Side-chain chemistry of a minibinder against bacterial RidA

This site on the bacterial enamine deaminase RidA poses a problem of mixed chemistry. It is built largely from loops, where nonpolar side chains lie among charged groups and exposed backbone. A binder has to cover the greasy surface without stranding polar atoms away from water.

Target sequence: MPTLPDGRPVVPISMATKAGGFIYVSGTPPINRETGEFELLDIKNQTRLSIENIKVILETAGSSLENILKVTIFCSNSGYFSQINEVYREYFNTDAPARTFVTVGSWMMPFDLEIECVAIENSN

Starting binder, 68 residues: DILYWRAFYKEKAKVVEFLEEEAKGKGVTKEEIRKLAMKIMLDKELENGGKPIVSEEEIKKELKKFLS

Computed backbone of the complex, before any changes:
């Protein structure tokens, strides 16, 4: 894979895009925002970190978790469904967004889920 | 895509370190620095779908805007 001068890979993706009042956030893994590394976390902490990573992206883009319209959760093990939901309802309980939960193959890195979303910009 | 996420946040960590040194003694909290670093890193992607290398001059410019 080609790299930038600083060693970063050149890949045809964006972390988020913004158009027409909508913000589209790429499948967000449970990466440590301070180190850029993946720690060995249980599924509940992976879920929390992925949602918190989305929160930071949305707030930076002029939105919020409350403005999410749709969530898609990709998970490598359907047996985690209950534990993921336990954490999820801490963030989304009233006025929850539309949601898809889907089981996929495992990733090459030590995590078990990614979460993507679509949101609207804050009204102000 | 995982390598992209790693590279993004590793570069942001460098921006945070630079901002902490440049803002020393100016009453800027760690949380404000993290938010500013994230804004610097993400702005180009949100505008044009790509992101350039973030220079020290660009970081200083954004810190001055934040402080003003």
């Amino acid at each position: 894979m080609p790299t930038l001068p600083d060693g970063r890979p050149v890949v045809p993706i964006s972390m988020a895009t913004k158009a027409g009042g909508f913000i589209y956030v790429s499948g967000t893994p449970p990466i440590n925002r301070e180190t850029g590394e993946f720690e060995l976390l249980d599924i509940k902490n992976q879920t929390r970190l992925s949602i918190e990573n989305i929160k930071v992206i949305l707030e930076t883009a002029g939105s919020s978790l409350e403005n999410i319209l749709k969530v898609t959760i990709f998970c490598s093990n359907s047996g985690y469904f209950s534990q993921i939901n336990e954490v999820y309802r801490e963030y989304f309980n009233t006025d929850a967004p539309a949601r898809t939960f889907v089981t996929v193959g495992s990733w090459m890195m030590p995590f078990d889920l990614e979460i993507e979303c679509v949101a609207i910009e804050n009204s102000n | 895509d995982i390598l992209y996420w790693r590279a993004f946040y590793k570069e942001k960590a460098k921006v945070v370190e630079f901002l902490e040194e440049e803002a020393k003694g100016k009453g800027v909290t760690k949380e404000e620095i993290r938010k500013l670093a994230m804004k610097i890193m993400l702005d180009k992607e949100l505008e044009n779908g790509g992101k350039p290398i973030v220079s020290e001059e660009e970081i200083k410019k954004e810190l001055k805007k934040f402080l003003s």

Every effect described here rests on a model's assessment of a predicted interface, so both structures and outcomes are computed rather than measured. Each mutant is compared with the parent sequence, meaning the best design up to that point.

W5I, in the binder's first helix, has a neutral predicted effect and is not kept. Binder Trp5 lies against target Met15, Thr28, Pro29, Ile31 and Ile57, and isoleucine retains all but Thr28 and Ile57. New contacts elsewhere, from binder Lys12 to the backbone of target Arg33 and from binder Glu45 to target Ser14 and Met15, may offset the loss.

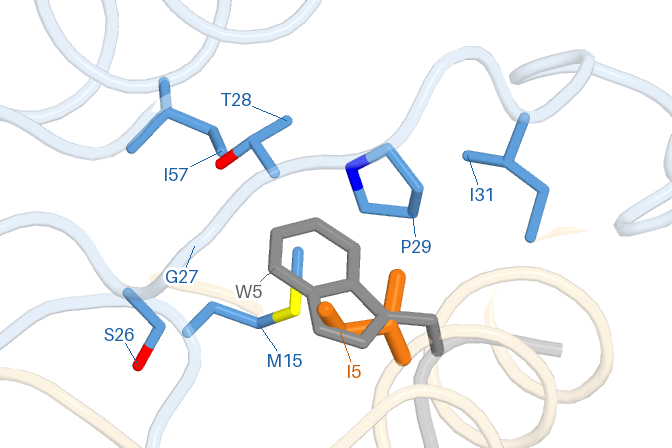
W5I near target Met15, Pro29 and Ile31, with the old side chain gray, the new one orange and target residues blue. Dashes in these pictures mark polar contacts in a single prediction; only those that persist from model to model count as bonds in the text.

For N48E, in the second helix, the predicted effect is positive, and the mutant becomes the parent sequence. Neither side chain makes lasting contact with the target, so the benefit is probably indirect. Nearby, binder Glu45 settles against target Ser14 and Met15, while binder Leu42 trades target Met15 for Ala61.

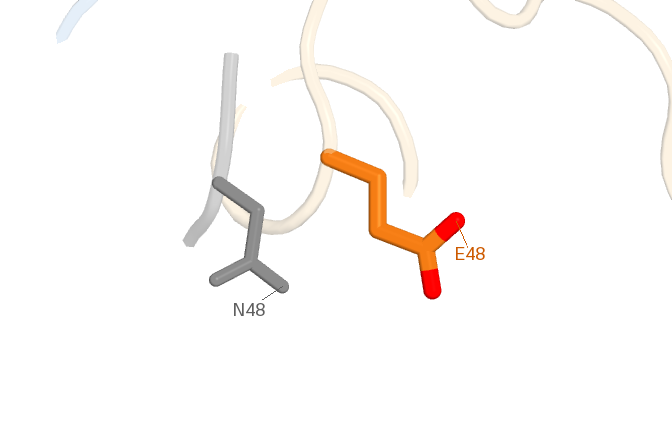
N48E, with no target residue close enough to draw.

W5F/K51L has a positive predicted effect, and both substitutions are carried forward. Binder Phe5 gives up tryptophan's hydrogen bond to the backbone of target Gly27 and its reach to Ile31 and Ile57, but fits against target Met15 and the stretch from Ser26 to Pro29. In the binder's loop, Lys51 rests on target Arg8, whereas Leu51 only grazes target Pro9. Binder Arg6 also gains target Ile31. The smaller, nonpolar ring may suit its surroundings better, but neither substitution can be credited alone.

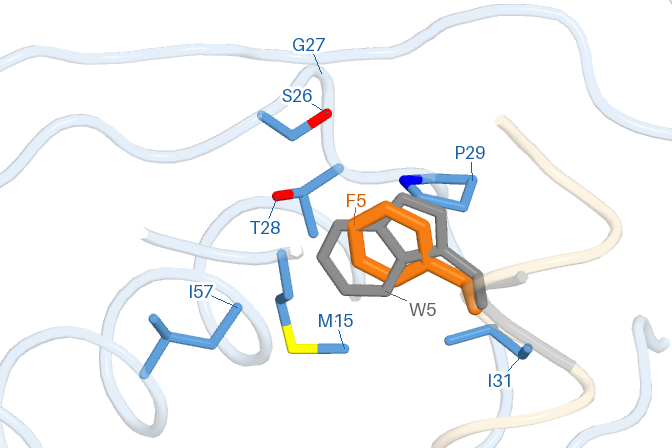
W5F beside target Met15 and Ser26 through Pro29.

The predicted effect of Y9M/L51Y is negative. Binder Met9 keeps tyrosine's contacts with target Met15, Ile31 and Arg33 and adds Gly36, and binder Tyr51 covers target Arg8 and Pro9. In the second helix, however, binder Met38 loses target Ile57 and Thr60, and target Ala61 passes from binder Leu42 to Leu46. This loosening may outweigh the local gains.

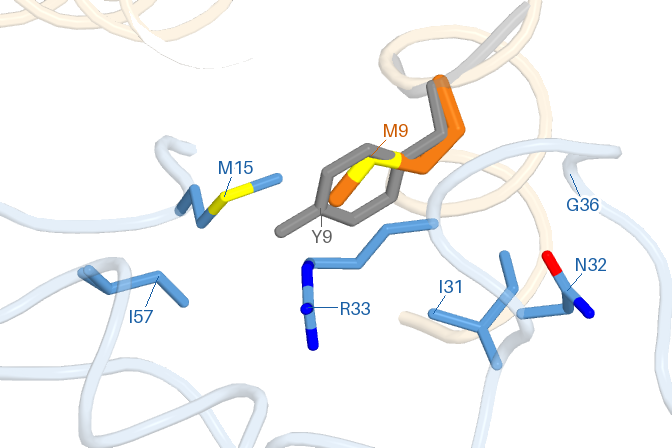
Y9M among target Met15, Ile31, Arg33 and Gly36.

F5Y produces a strongly negative predicted effect. Binder Tyr5 stays against target Met15, Thr28 and Pro29, and even forms hydrogen bonds to target Ser26, Thr28 and the Gly27 backbone. A buried hydroxyl needs room and must shed its water, and these bonds apparently do not repay the cost.

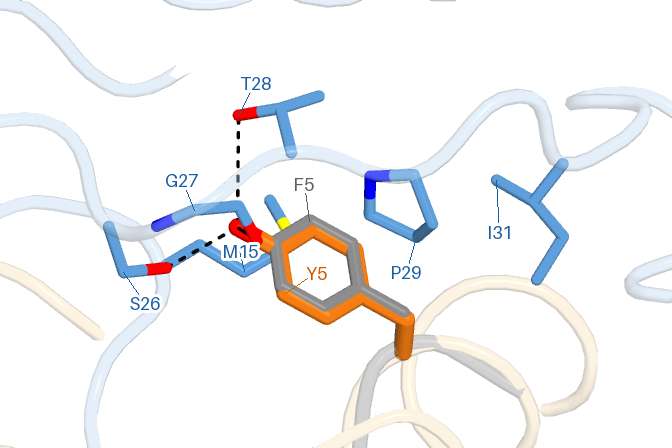
F5Y with target Met15, Ser26, Gly27 and Thr28.

With K10S the predicted effect is neutral, and the parent sequence stands. Lys10, on the binder's first helix, forms a salt bridge with target Glu37, hydrogen-bonds to the backbone of target Thr35 and touches Gly36. Serine does none of this, which suggests that these interactions are worth little more than the contacts with water they replace.

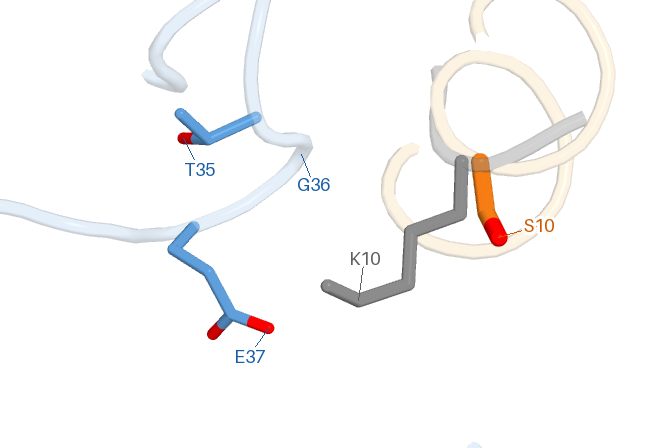
K10S opposite target Thr35, Gly36 and Glu37.

L42E is strongly negative in its predicted effect. Binder Leu42 extends from the second helix onto Ile57, Thr60 and Ala61 of a target helix. Glutamate still meets target Ile57 and Thr60, so the likely penalty is a charge pressed against a largely nonpolar patch with nothing to balance it.

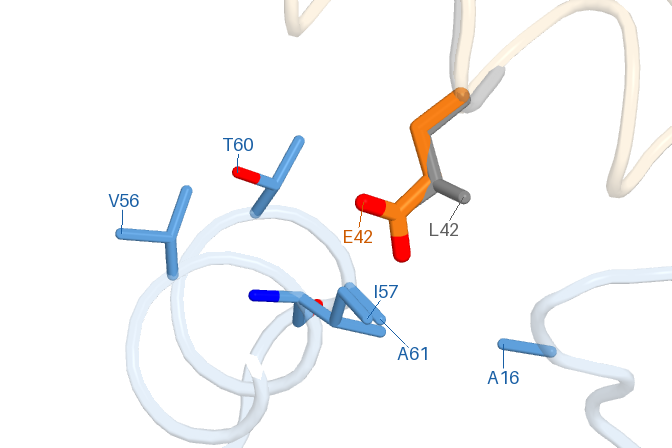
L42E facing target Ile57, Thr60 and Ala61.

K12S, in the first helix, gives a negative predicted effect. Binder Lys12 only brushes target Arg33, and serine has no persistent partner. The contacts do little to explain this result.

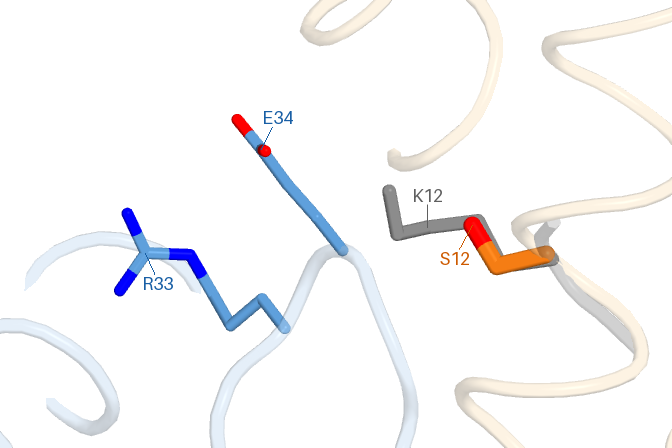
K12S near target Arg33 and Glu34.

The predicted effect of V54I is neutral, so valine stays. Neither residue engages the target from this position in the binder's loop, consistent with an extra carbon making little difference.

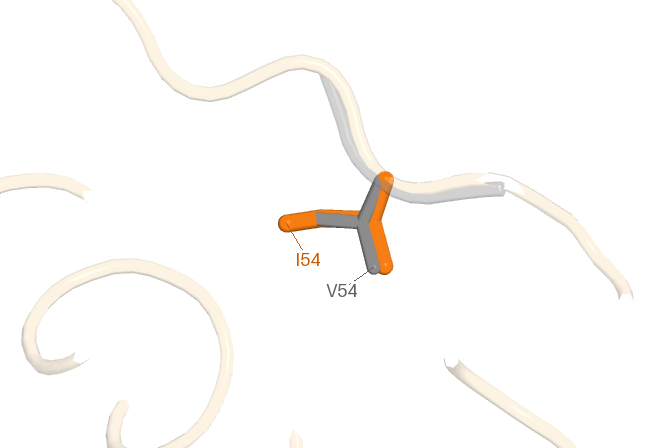
V54I, with no target residue within drawing range.

Y4R/F8N has a strongly negative predicted effect. In the parent sequence, binder Tyr4 lies along target Ile13, Ser14 and Met15, and binder Phe8 also covers that methionine. The mutant cannot be placed reliably, so its contacts are unknown. Replacing both rings with polar groups plausibly strips the first helix of important nonpolar surface, though their separate shares are unresolved.

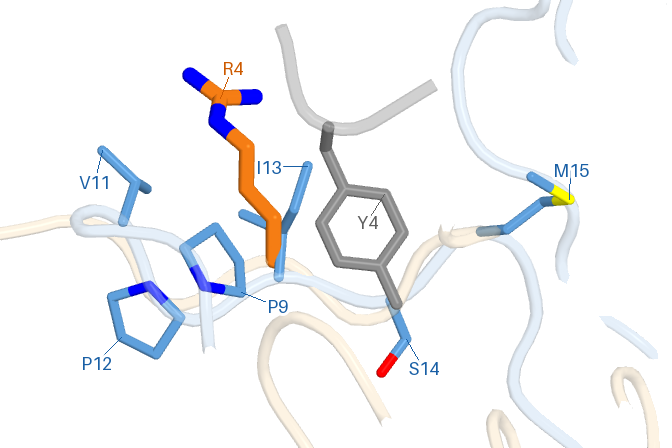
Y4R, laid onto the parent's pose, near target Ile13, Ser14 and Met15.

For K12N, the predicted effect is negative. Like serine, asparagine loses the faint contact with target Arg33. Both results would fit a preference for lysine's length or positive charge, perhaps because target Glu34 is nearby, but no salt bridge is seen to support this.

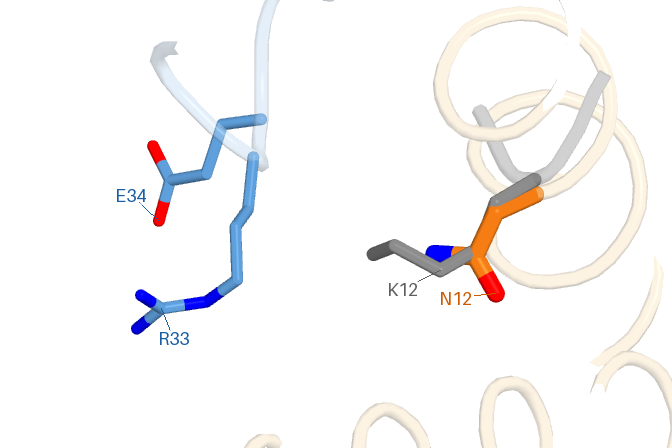
K12N beside target Arg33 and Glu34.

D1S brings a positive predicted effect and joins the parent sequence. At the binder's amino terminus, Asp1 rests on target Ile13, while Ser1 lightly approaches target Ile13, Ser26, Gly27 and Glu114. Since serine adds no firm contact, the gain may come from removing a negative charge near target Glu114.

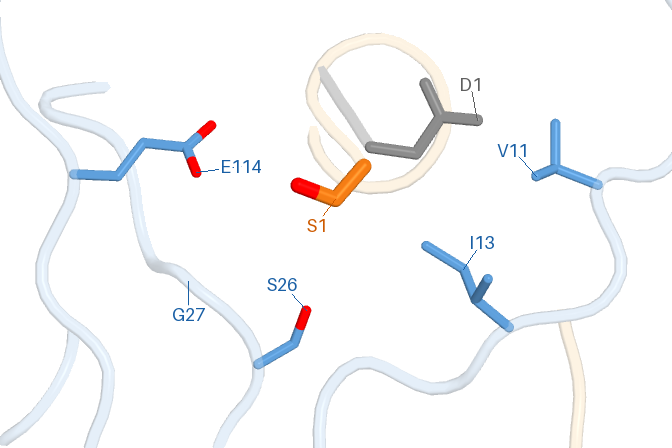
D1S with target Ile13, Ser26, Gly27 and Glu114.

L46F is neutral in predicted effect and is not retained. Binder Leu46, in the second helix, already covers the target strand at Ala16, Thr17 and Lys18. Phenylalanine adds target Ala61, but binder Ile2 loses target Trp107 and the backbone of binder Gly50 loses its hydrogen bond to target Ser14. These changes may cancel.

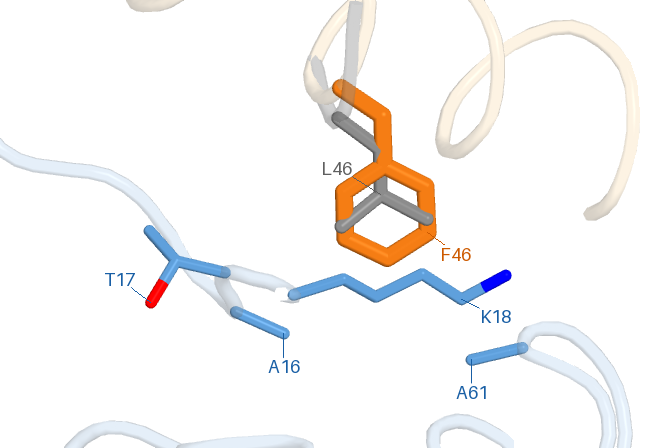
L46F against target Ala16, Thr17, Lys18 and Ala61.

The predicted effect of E45K is strongly negative. From the second helix, binder Glu45 lies against target Ser14 and Met15 and hydrogen-bonds to the backbone of target Met15 and Ala16. Lysine keeps only the Ser14 contact, and binder Tyr4, Arg34 and Leu46 each lose some packing. A carboxylate can accept hydrogen bonds from backbone amides and an ammonium group cannot, which probably accounts for the difference.

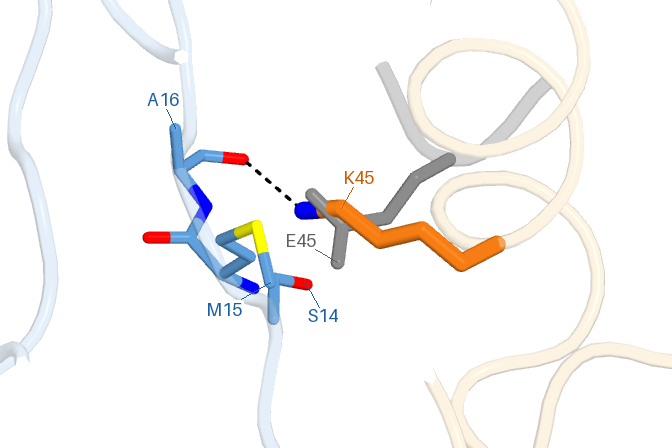
E45K next to target Ser14, Met15 and Ala16.

L42Y/G50M carries a strongly negative predicted effect. Binder Tyr42 keeps target Thr60 and Ala61 but loses Ile57. In the binder's loop, Met50 lacks glycine's backbone hydrogen bond to target Ser14 and merely skims target Arg8 and Ile13. Binder Arg6 and Arg34 lose packing too. Added bulk at either position could be responsible.

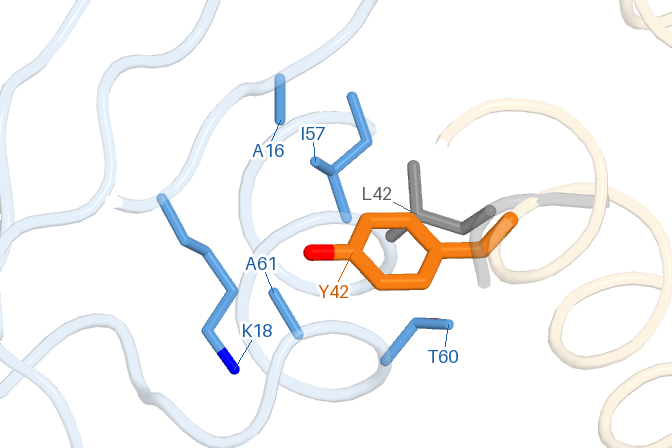
L42Y near target Ile57, Thr60 and Ala61.

For K39L, in the second helix, the predicted effect is strongly negative. Leucine sits more firmly on target Thr60 than lysine does, and binder Leu3 picks up target Met1, yet binder Arg6 comes away from target Ile31 and Phe38. The binder may have shifted as a whole, as the local contact does not explain so large a drop.

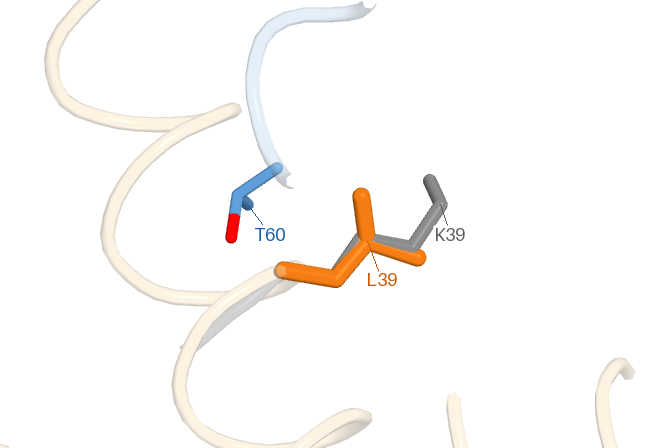
K39L beside target Thr60.

R6Y has a negative predicted effect. Binder Arg6, in the first helix, lies against target Ile31 and Phe38 and forms a salt bridge with target Glu37. Tyrosine meets target Leu4 and Pro5 instead, and binder Leu3 and Tyr4 also gain contacts near the target's amino terminus. These seem a poor exchange for arginine's combination of packing and charge pairing.

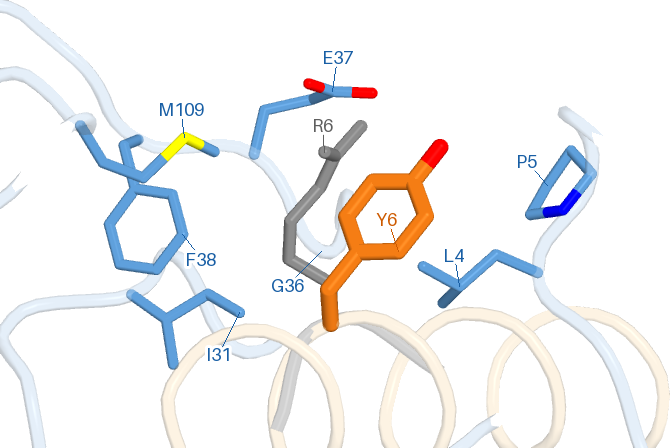
R6Y with target Leu4, Pro5, Ile31, Glu37 and Phe38.

With F5Q/E45W, the predicted effect is strongly negative. The substitutions remove both the ring that lies against target Ser26 through Pro29 and the carboxylate that holds the backbone of target Met15 and Ala16. The modelled arrangement is too uncertain to assign new contacts. Given F5Y and E45K, either change could be damaging.

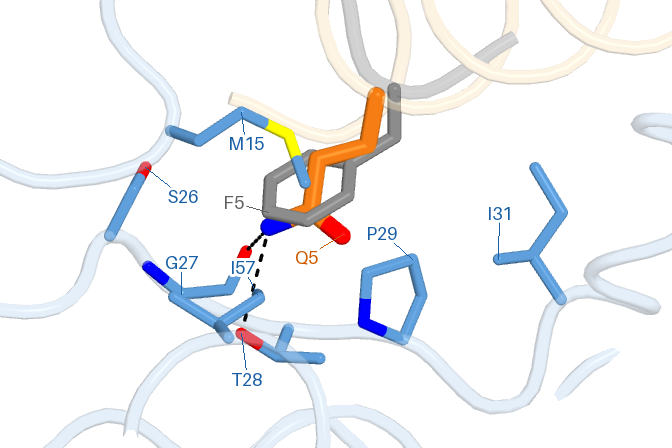
F5Q near target Met15 and Ser26 through Pro29.

L51V yields a negative predicted effect. In the current parent sequence, binder Leu51 reaches target Leu4, whereas valine only grazes target Arg8. The backbone hydrogen bond from binder Gly50 to target Ser14 also disappears, suggesting that the shorter, beta-branched side chain changes how the loop sits.

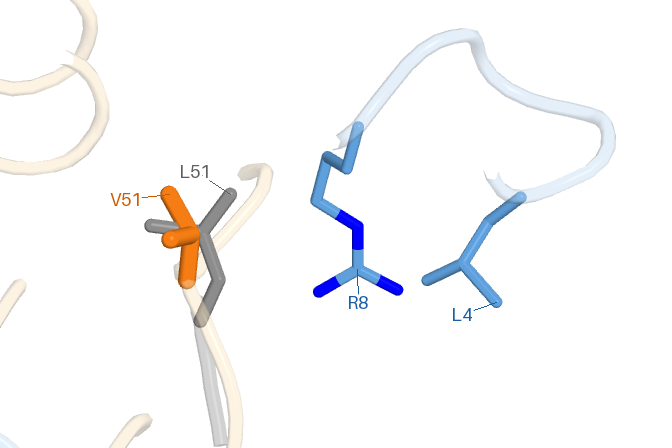
L51V near target Leu4 and Arg8.

The best design overall is D1S/W5F/N48E/K51L. It ranks far above the starting binder in the predictions, and its interface is modelled with confidence.

Final sequence: SILYFRAFYKEKAKVVEFLEEEAKGKGVTKEEIRKLAMKIMLDKELEEGGLPIVSEEEIKKELKKFLS

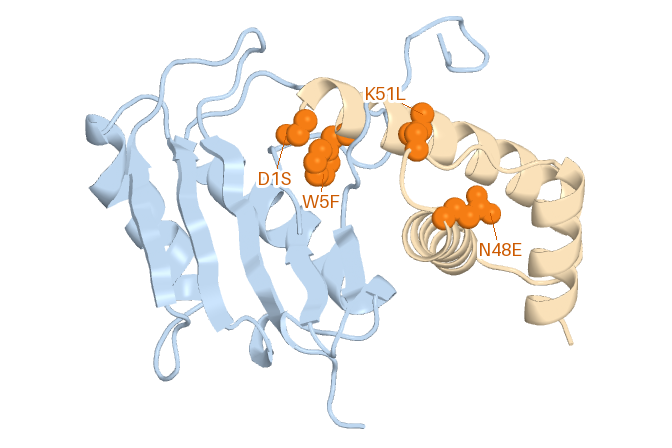
The final complex, with the target pale blue, the binder pale orange and side chains that differ from the start as orange spheres.

The predictions favor a binder that surrounds target Met15 with aromatic residues from its first helix, here Tyr4, Phe5, Phe8 and Tyr9, while binder Ile2 covers target Phe38, Trp107, Met109 and Phe111. Position 5 accepts several hydrophobic shapes but disfavors tyrosine's hydroxyl. The evidence for positions 4, 8 and 9 comes only from paired substitutions. On the binder's second helix, the preferences are leucine at 42 for the patch around target Ile57, glutamate at 45 for the exposed target backbone, and either leucine or phenylalanine at 46.

Around this core, the predictions favor binder Ser1, Arg6, Lys12, Lys39 and Glu48, and a loop retaining Gly50 and Leu51. Several of these make little direct contact, so a sparse contact pattern does not mean a position is free to change, although binder positions 10 and 54 tolerate the substitutions tried. The changes to avoid are a negative charge at 42, a positive charge at 45, polar replacements for the central aromatics, and hydrophobic substitutions that gain a local contact while loosening the interface elsewhere.